User: What surface does this minibinder cover on its target, the plasmid maintenance system killer protein from Lactobacillales?

Target: MEYFGETVKLTKVLNDARLRVKKFGSDHSKRIGQRLSEFESASTLDDISRLPPARLHPLHGNYDNHFAVDVGPNWRMIIEGYDRFDELTTKPADAVTIVIVKIEDYH

Starting binder, 81 residues: DAERKRKMLKAFKFLVKRRKRKMEKNPEKATDEDFAELEALWDELQYMRKNSDKYSDAEFDAWAKRFNKKLNEIEEAVESR

In silico complex, binder last:
């Protein structure tokens, strides 16, 4: 699958390991890199594990229609999935493009 | 090269779609002028998707920087309300 950041700046950070380390630290950068590699290898979002370490799961409330994966203890990557028509989808099996909205520390 | 331009244009497509969706969910923050400006950016994006081969890499990158700046300005204006 292709993935993009919500901003041009985030996309650049995600695609450059040195920028990831600078922004998120070495350990989180490794975890983020692992998740991004898993996205690249997957055909759809349905291929991403619901079990640790990735633990793909839907979000609700302010992040309704989003998913999260873990990128370390108390850290998550919030994403949207888009189908083959470039429309927002909440069905993992239909999602073939990922937009990364935020990477955050959540306690 | 052509693949880098394709990916950047696709990224902008999702940014515009996401911005429009956020404005539609909060219509009291977004004015008709904000929607018109976003629609103009969408039209500009569609033109570049069809015509990027007519521009050098430097011209494309200058355009992309201006496009991103305009999109950020809409976001800042809407979110400040």
């Amino acid at each position: 699958m292709e993935y993009f950041g919500e901003t041009v700046k985030l996309t650049k950070v995600l695609n450059d390991a040195r920028l990831r380390v600078k922004k998120f630290g070495s350990d989180h950068s490794k975890r983020i890199g692992q998740r991004l590699s898993e996205f690249e290898s997957a055909s759809t979002l349905d291929d991403i594990s619901r079990l640790p370490p990735a633990r793909l799961h839907p979000l609700h409330g302010n992040y309704d229609n989003h998913f999260a994966v873990d990128v370390g203890p108390n850290w998550r990557m919030i994403i949207e999935g888009y189908d083959r028509f470039d429309e927002l989808t909440t069905k993992p099996a239909d999602a073939v493009t990922i937009v990364i909205v935020k990477i955050e520390d959540y306690h | 090269d052509a693949e880098r331009k394709r990916k950047m244009l696709k990224a902008f497509k999702f940014l515009v779609k996401r911005r429009k969706r956020k404005m539609e969910k909060n219509p009291e923050k977004a004015t008709d002028e904000d929607f018109a400006e976003l629609e103009a950016l969408w039209d500009e994006l569609q033109y570049m998707r069809k015509n990027s081969d007519k521009y050098s890499d430097a011209e494309f990158d200058a355009w992309a920087k201006r496009f991103n700046k305009k999109l950020n300005e809409i976001e800042e204006a809407v979110e400040s309300r």

Expert: It covers a patch of strands bearing the target's Phe4, Tyr82, Thr97 and Val99, with Val8 and Thr11 on a nearby helix. Acidic target residues also line the site: Glu2, Glu6, Glu80, Asp86 and Glu87. The binder makes most of its contacts through its first helix.

All structures and outcomes here are computed predictions about the interface, not measurements. Each variant is compared with the template, meaning the best design so far.

User: What happens with tryptophan in place of the binder's Phe12?

Expert: Phe12, on the first helix, rests against the target's Val8. The variant scores below the template and has no reliably predicted placement on the target. The larger ring may fit poorly there.

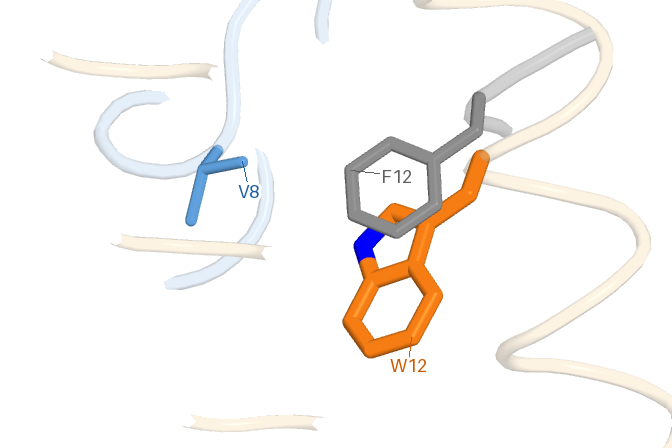
Tryptophan in place of Phe12 near the target's Val8, with the old side chain gray, the new one orange and target residues blue. These views use one predicted model apiece and draw its polar contacts as dashes; the text goes by what most predictions agree on, which may be fewer bonds.

User: And asparagine in place of Lys13, with leucine in place of Arg21?

Expert: Lys13 forms a salt bridge with the target's Asp86. Arg21 pairs with the target's Glu80, hydrogen-bonds to its Tyr82 and touches its Leu88. This variant underperforms in silico, and its position is uncertain. Losing positive charge beside an acidic surface could explain that, though the mutations cannot be judged separately.

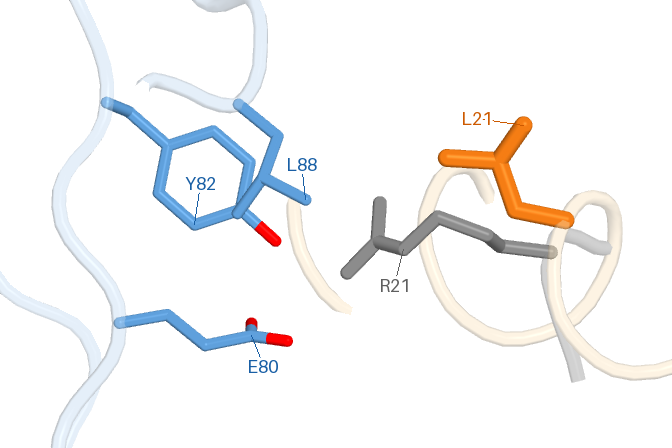
Leucine in place of Arg21, overlaid on the template's pose, near the target's Glu80, Tyr82 and Leu88.

User: What about arginine in place of Lys13 and histidine in place of Leu15?

Expert: Lys13 pairs with the target's Asp86, while Leu15 lies against the target's loop at Glu6 and Thr7. The result falls below the template, without a dependable binding arrangement. Arginine preserves the charge, which casts suspicion on the more polar histidine, but either could be responsible.

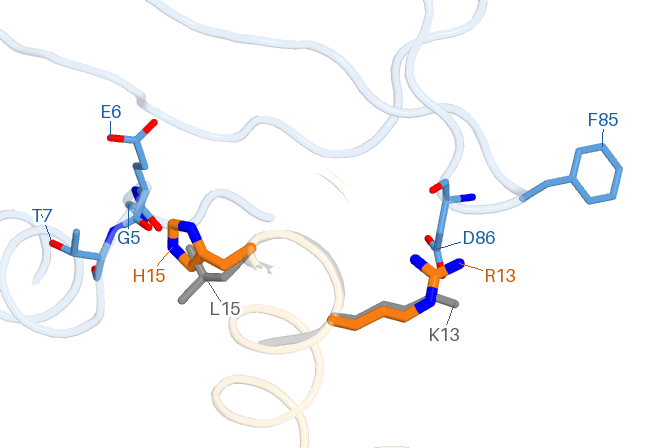
Histidine in place of Leu15 and arginine in place of Lys13, overlaid on the template's pose, near the target's Glu6, Thr7 and Asp86.

User: How does leucine in place of Arg6 fare?

Expert: Arg6, early in the first helix, makes a salt bridge to the target's Glu2. This mutation alone scores below the template and leaves the placement unresolved. Leucine cannot pair with an acid, so that bridge probably matters.

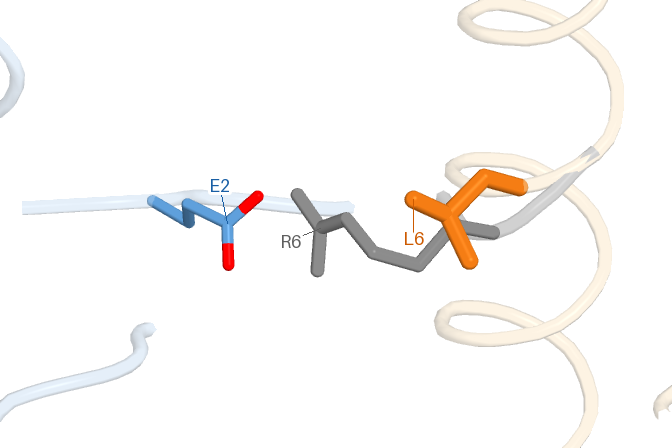
Leucine in place of Arg6 beside the target's Glu2.

User: What of asparagine in place of Phe14 and histidine in place of Arg21?

Expert: Phe14 sits centrally, against the target's Phe4, Tyr82, Asp86, Thr97 and Val99, and Arg21 reaches the target's Glu80, Tyr82 and Leu88. The variant scores far below the template. No trustworthy arrangement emerges, plausibly because a nonpolar anchor and a salt bridge are removed together.

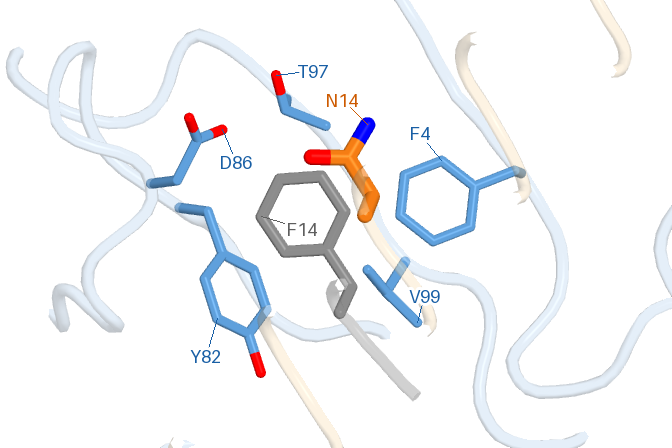
Asparagine in place of Phe14 among the target's Phe4, Tyr82 and Val99.

User: And histidine in place of Lys13, with methionine in place of Arg21?

Expert: The original residues pair with the target's Asp86 and Glu80, respectively. In silico, the combination underperforms, and its contacts cannot be read reliably. Methionine is neutral and histidine mostly so, making lost charge pairing a possible cause.

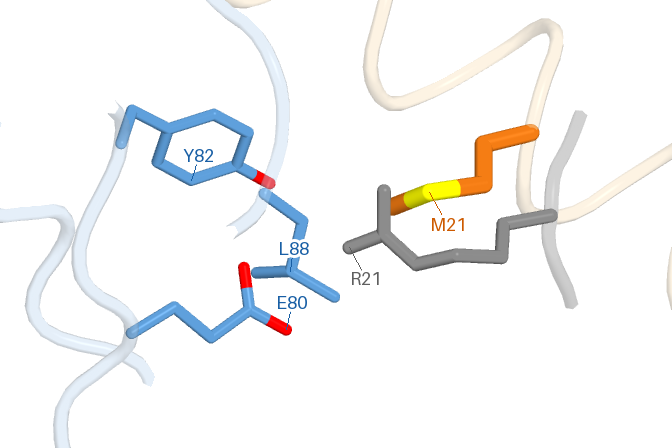
Methionine in place of Arg21 near the target's Glu80, Tyr82 and Leu88.

User: What comes of histidine in place of Arg6 and leucine in place of Lys10?

Expert: Both original residues form salt bridges with the target's Glu2, and Lys10 also leans on its Phe4. The variant scores below the template, with no settled position. It probably leaves that glutamate without a positive partner.

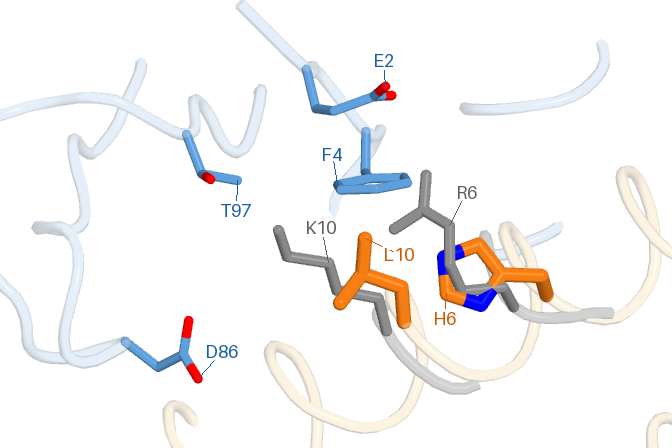
Leucine in place of Lys10 and histidine in place of Arg6 near the target's Glu2 and Phe4.

User: How about tyrosine in place of Phe14 and glutamine in place of Arg18?

Expert: Phe14 occupies the central patch. Arg18 bridges the target's Glu6 and Glu80, touches its Val101 and hydrogen-bonds to its His66. This pair underperforms in silico, and the modelled placement is doubtful. Burying a hydroxyl, losing the charge, or both might be costly.

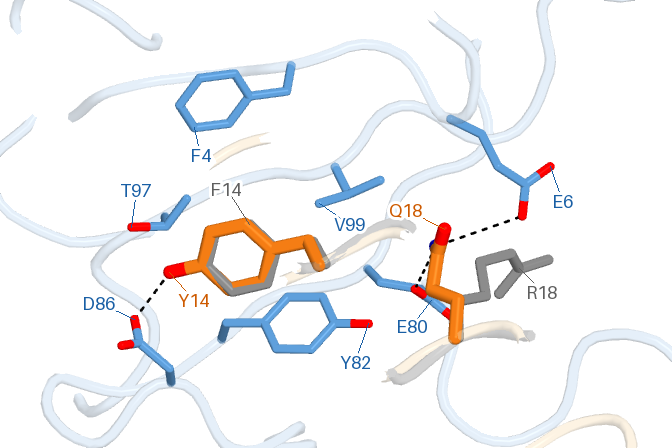
Tyrosine in place of Phe14 and glutamine in place of Arg18 near the target's Phe4, Glu6, Glu80 and Tyr82.

User: What does serine in place of Phe14 do?

Expert: It removes the ring lying against the target's Phe4, Tyr82 and Val99. The variant lands far below the template and has no reliable placement. This single mutation shows that the position matters, presumably because a small polar side chain leaves the nonpolar patch uncovered.

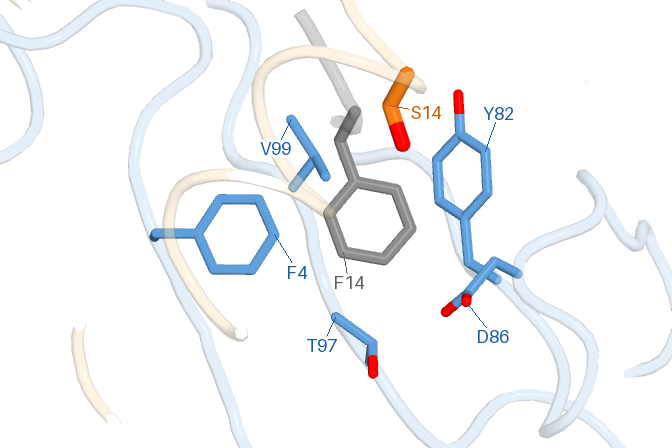
Serine in place of Phe14 among the target's Phe4, Tyr82 and Val99.

User: And methionine in place of Ala11, with leucine in place of Lys13?

Expert: Ala11 touches the target's Phe4, and Lys13 pairs with its Asp86. The variant scores far above the template and replaces it, so both mutations carry forward.

Met11 keeps the Phe4 contact and extends to the target's Val8 and Thr11. Leu13 still lies against Asp86, whose salt bridge passes to the binder's Lys10, while the binder's Arg18 loses its packing against the target's Glu6 but keeps the charge pairing. Filling the space beside alanine is a plausible benefit, though neither mutation can be credited alone.

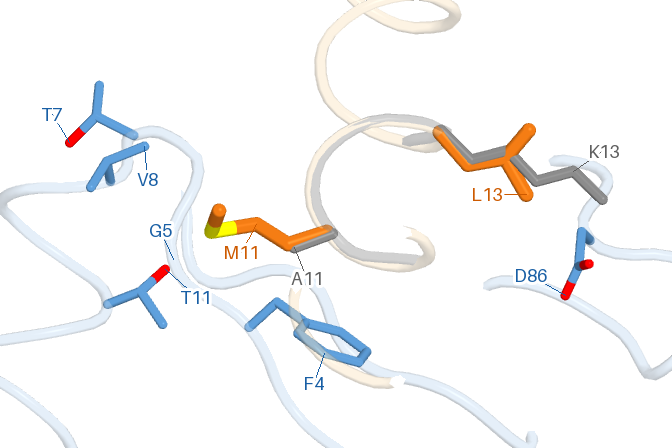
Methionine in place of Ala11 and leucine in place of Lys13 near the target's Phe4, Val8, Thr11 and Asp86.

User: What about asparagine in place of both Arg18 and Arg21?

Expert: Both arginines pair with the target's Glu80, and Arg18 also with its Glu6. The variant underperforms the new template by a wide margin in silico, with no convincing placement. Short, neutral asparagines are probably poor partners for these acids.

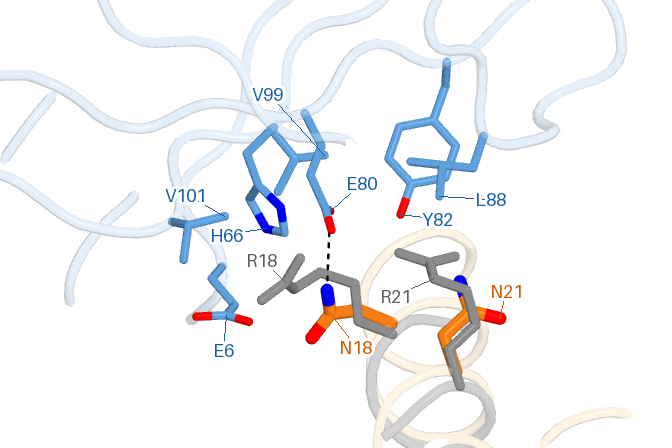
Asparagine in place of Arg18 and Arg21 near the target's Glu6, Glu80 and Tyr82.

User: How does leucine in place of Phe14 fare?

Expert: Phe14 still contacts the target's Phe4, Tyr82, Asp86, Thr97 and Val99. The variant outperforms the template in silico and becomes the new one. Leu14 keeps those contacts except Thr97, which the binder's Lys10 now touches and hydrogen-bonds to, and the binder's Arg18 loses the target's Val101. The patch apparently wants nonpolar bulk without requiring a ring, and the smaller leucine may leave room for Lys10.

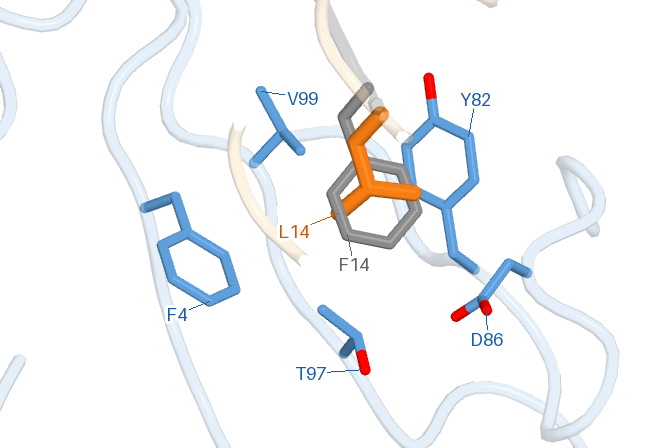
Leucine in place of Phe14 among the target's Phe4, Tyr82, Thr97 and Val99.

User: And histidine in place of Leu14, with arginine in place of Lys22?

Expert: Leu14 covers the central patch, and Lys22 forms a salt bridge with the target's Glu6. This scores far below the template. His14 hydrogen-bonds to the target's Asp86 and touches its Thr97 but loses its Phe4, while Arg22 only grazes Glu6. The binder's Lys10 also loses its bridge to Asp86. These losses seem to outweigh new packing by the binder's Leu15 and Arg18 against the target's Thr7 and Val101, but each mutation's share is unknown.

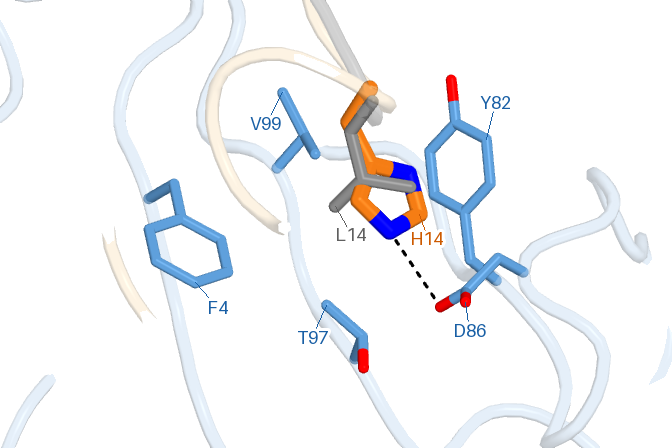
Histidine in place of Leu14 among the target's Phe4, Tyr82, Asp86 and Val99.

User: What of glutamate in place of Met11 and asparagine in place of Leu15?

Expert: Met11 contacts the target's Phe4, Val8 and Thr11, and Leu15 its Glu6. The variant scores about level with the template, which stays. Glu11 keeps methionine's contacts and adds a hydrogen bond to Thr11, Asn15 merely brushes the target, and Leu14 loses the target's Asp86 and Val99. Reach may matter more than hydrophobicity at binder position 11, although gains and losses could be cancelling.

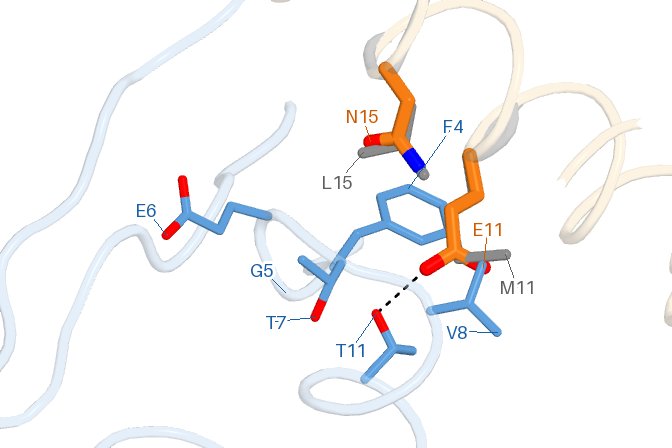
Glutamate in place of Met11 and asparagine in place of Leu15 near the target's Phe4, Glu6, Val8 and Thr11.

User: What happens with glutamate in place of Lys7 and tyrosine in place of Arg18?

Expert: Lys7 lightly touches the target's Glu2 and Phe4. Arg18 pairs with the target's Glu6 and Glu80 and rests on its Tyr82 and Val99. The variant underperforms heavily in silico, and where it sits is unclear. Both mutations make the binder more negative, which likely suits this acidic surface poorly.

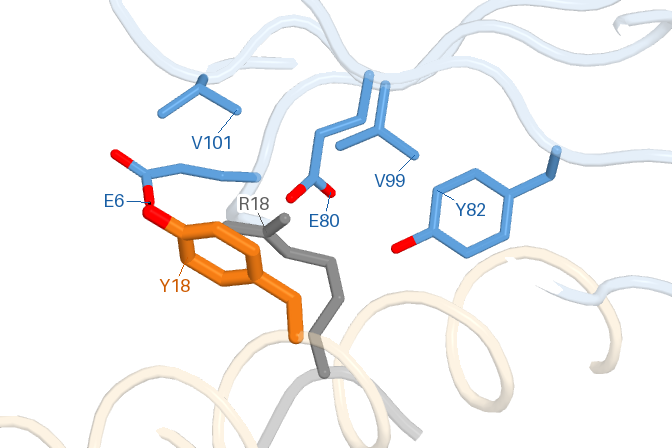
Tyrosine in place of Arg18 near the target's Glu6, Glu80, Tyr82 and Val99.

User: How about alanine in place of Leu15 and glycine in place of Arg21?

Expert: Leu15 touches the target's Glu6, and Arg21 its Glu80, Tyr82 and Leu88. The result scores below the template. Neither new residue holds a lasting contact, although the binder's Arg18 regains packing against Glu6. The lost interactions are the likely cause, and glycine may also loosen the helix.

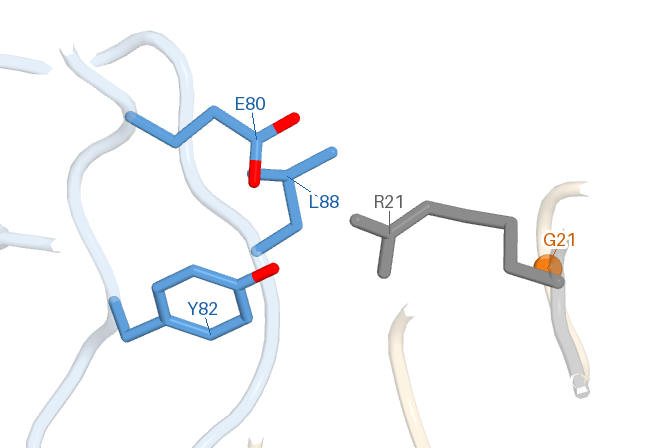
Glycine in place of Arg21 near the target's Glu80, Tyr82 and Leu88.

User: And methionine in place of Leu15, with glutamate in place of Asp57?

Expert: Leu15 lies against the target's Glu6, while Asp57, on the binder's third helix, has no consistent target contact. The variant scores above the template and takes over with both mutations. Met15 settles against the target's Thr7 and Val8, Glu57 stays off the interface, and Leu14 loses the target's Asp86. Methionine's flexible reach is the likelier explanation, but its effect is not isolated.

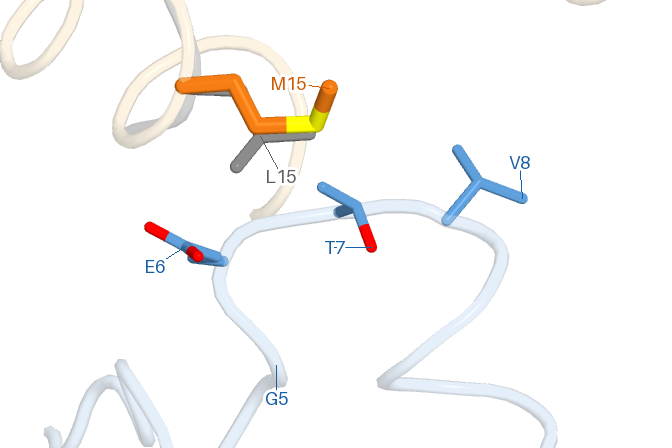
Methionine in place of Leu15 near the target's Glu6, Thr7 and Val8.

User: Which design is best overall?

Expert: That last variant, which scores far above the start and has a confidently predicted interface. It carries Met11, Leu13, Leu14, Met15 and Glu57.

Final binder: DAERKRKMLKMFLLMVKRRKRKMEKNPEKATDEDFAELEALWDELQYMRKNSDKYSEAEFDAWAKRFNKKLNEIEEAVESR

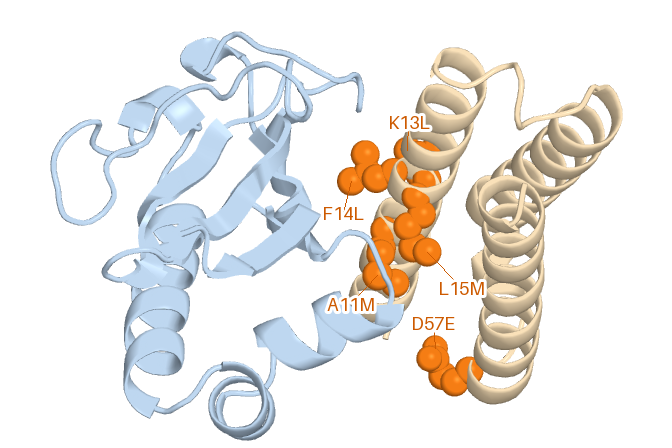
The final complex, with the target pale blue, the binder pale orange and side chains that differ from the start as orange spheres.

User: What does this target want from a binder?

Expert: The predictions favor a helix with a nonpolar center flanked by long, positive side chains. Binder position 14 does best with leucine against the target's Phe4, Tyr82 and Val99. Position 11 seems to need enough length to reach the target's Val8 and Thr11, and methionine at 15 appears to suit its Thr7 and Val8. Position 13 can do without a charge, at least alongside Met11.

Around that center, the predictions favor keeping the binder's Arg6 and Lys10 by the target's Glu2, with Lys10 also reaching its Asp86 and Thr97. They likewise favor the binder's Arg18 and Arg21 by the target's Glu80, with Arg18 also bridging to its Glu6, though most of the evidence on charge comes from paired mutations. They argue against removing those charges, placing tryptophan at binder position 12, and above all putting a small or polar side chain at 14.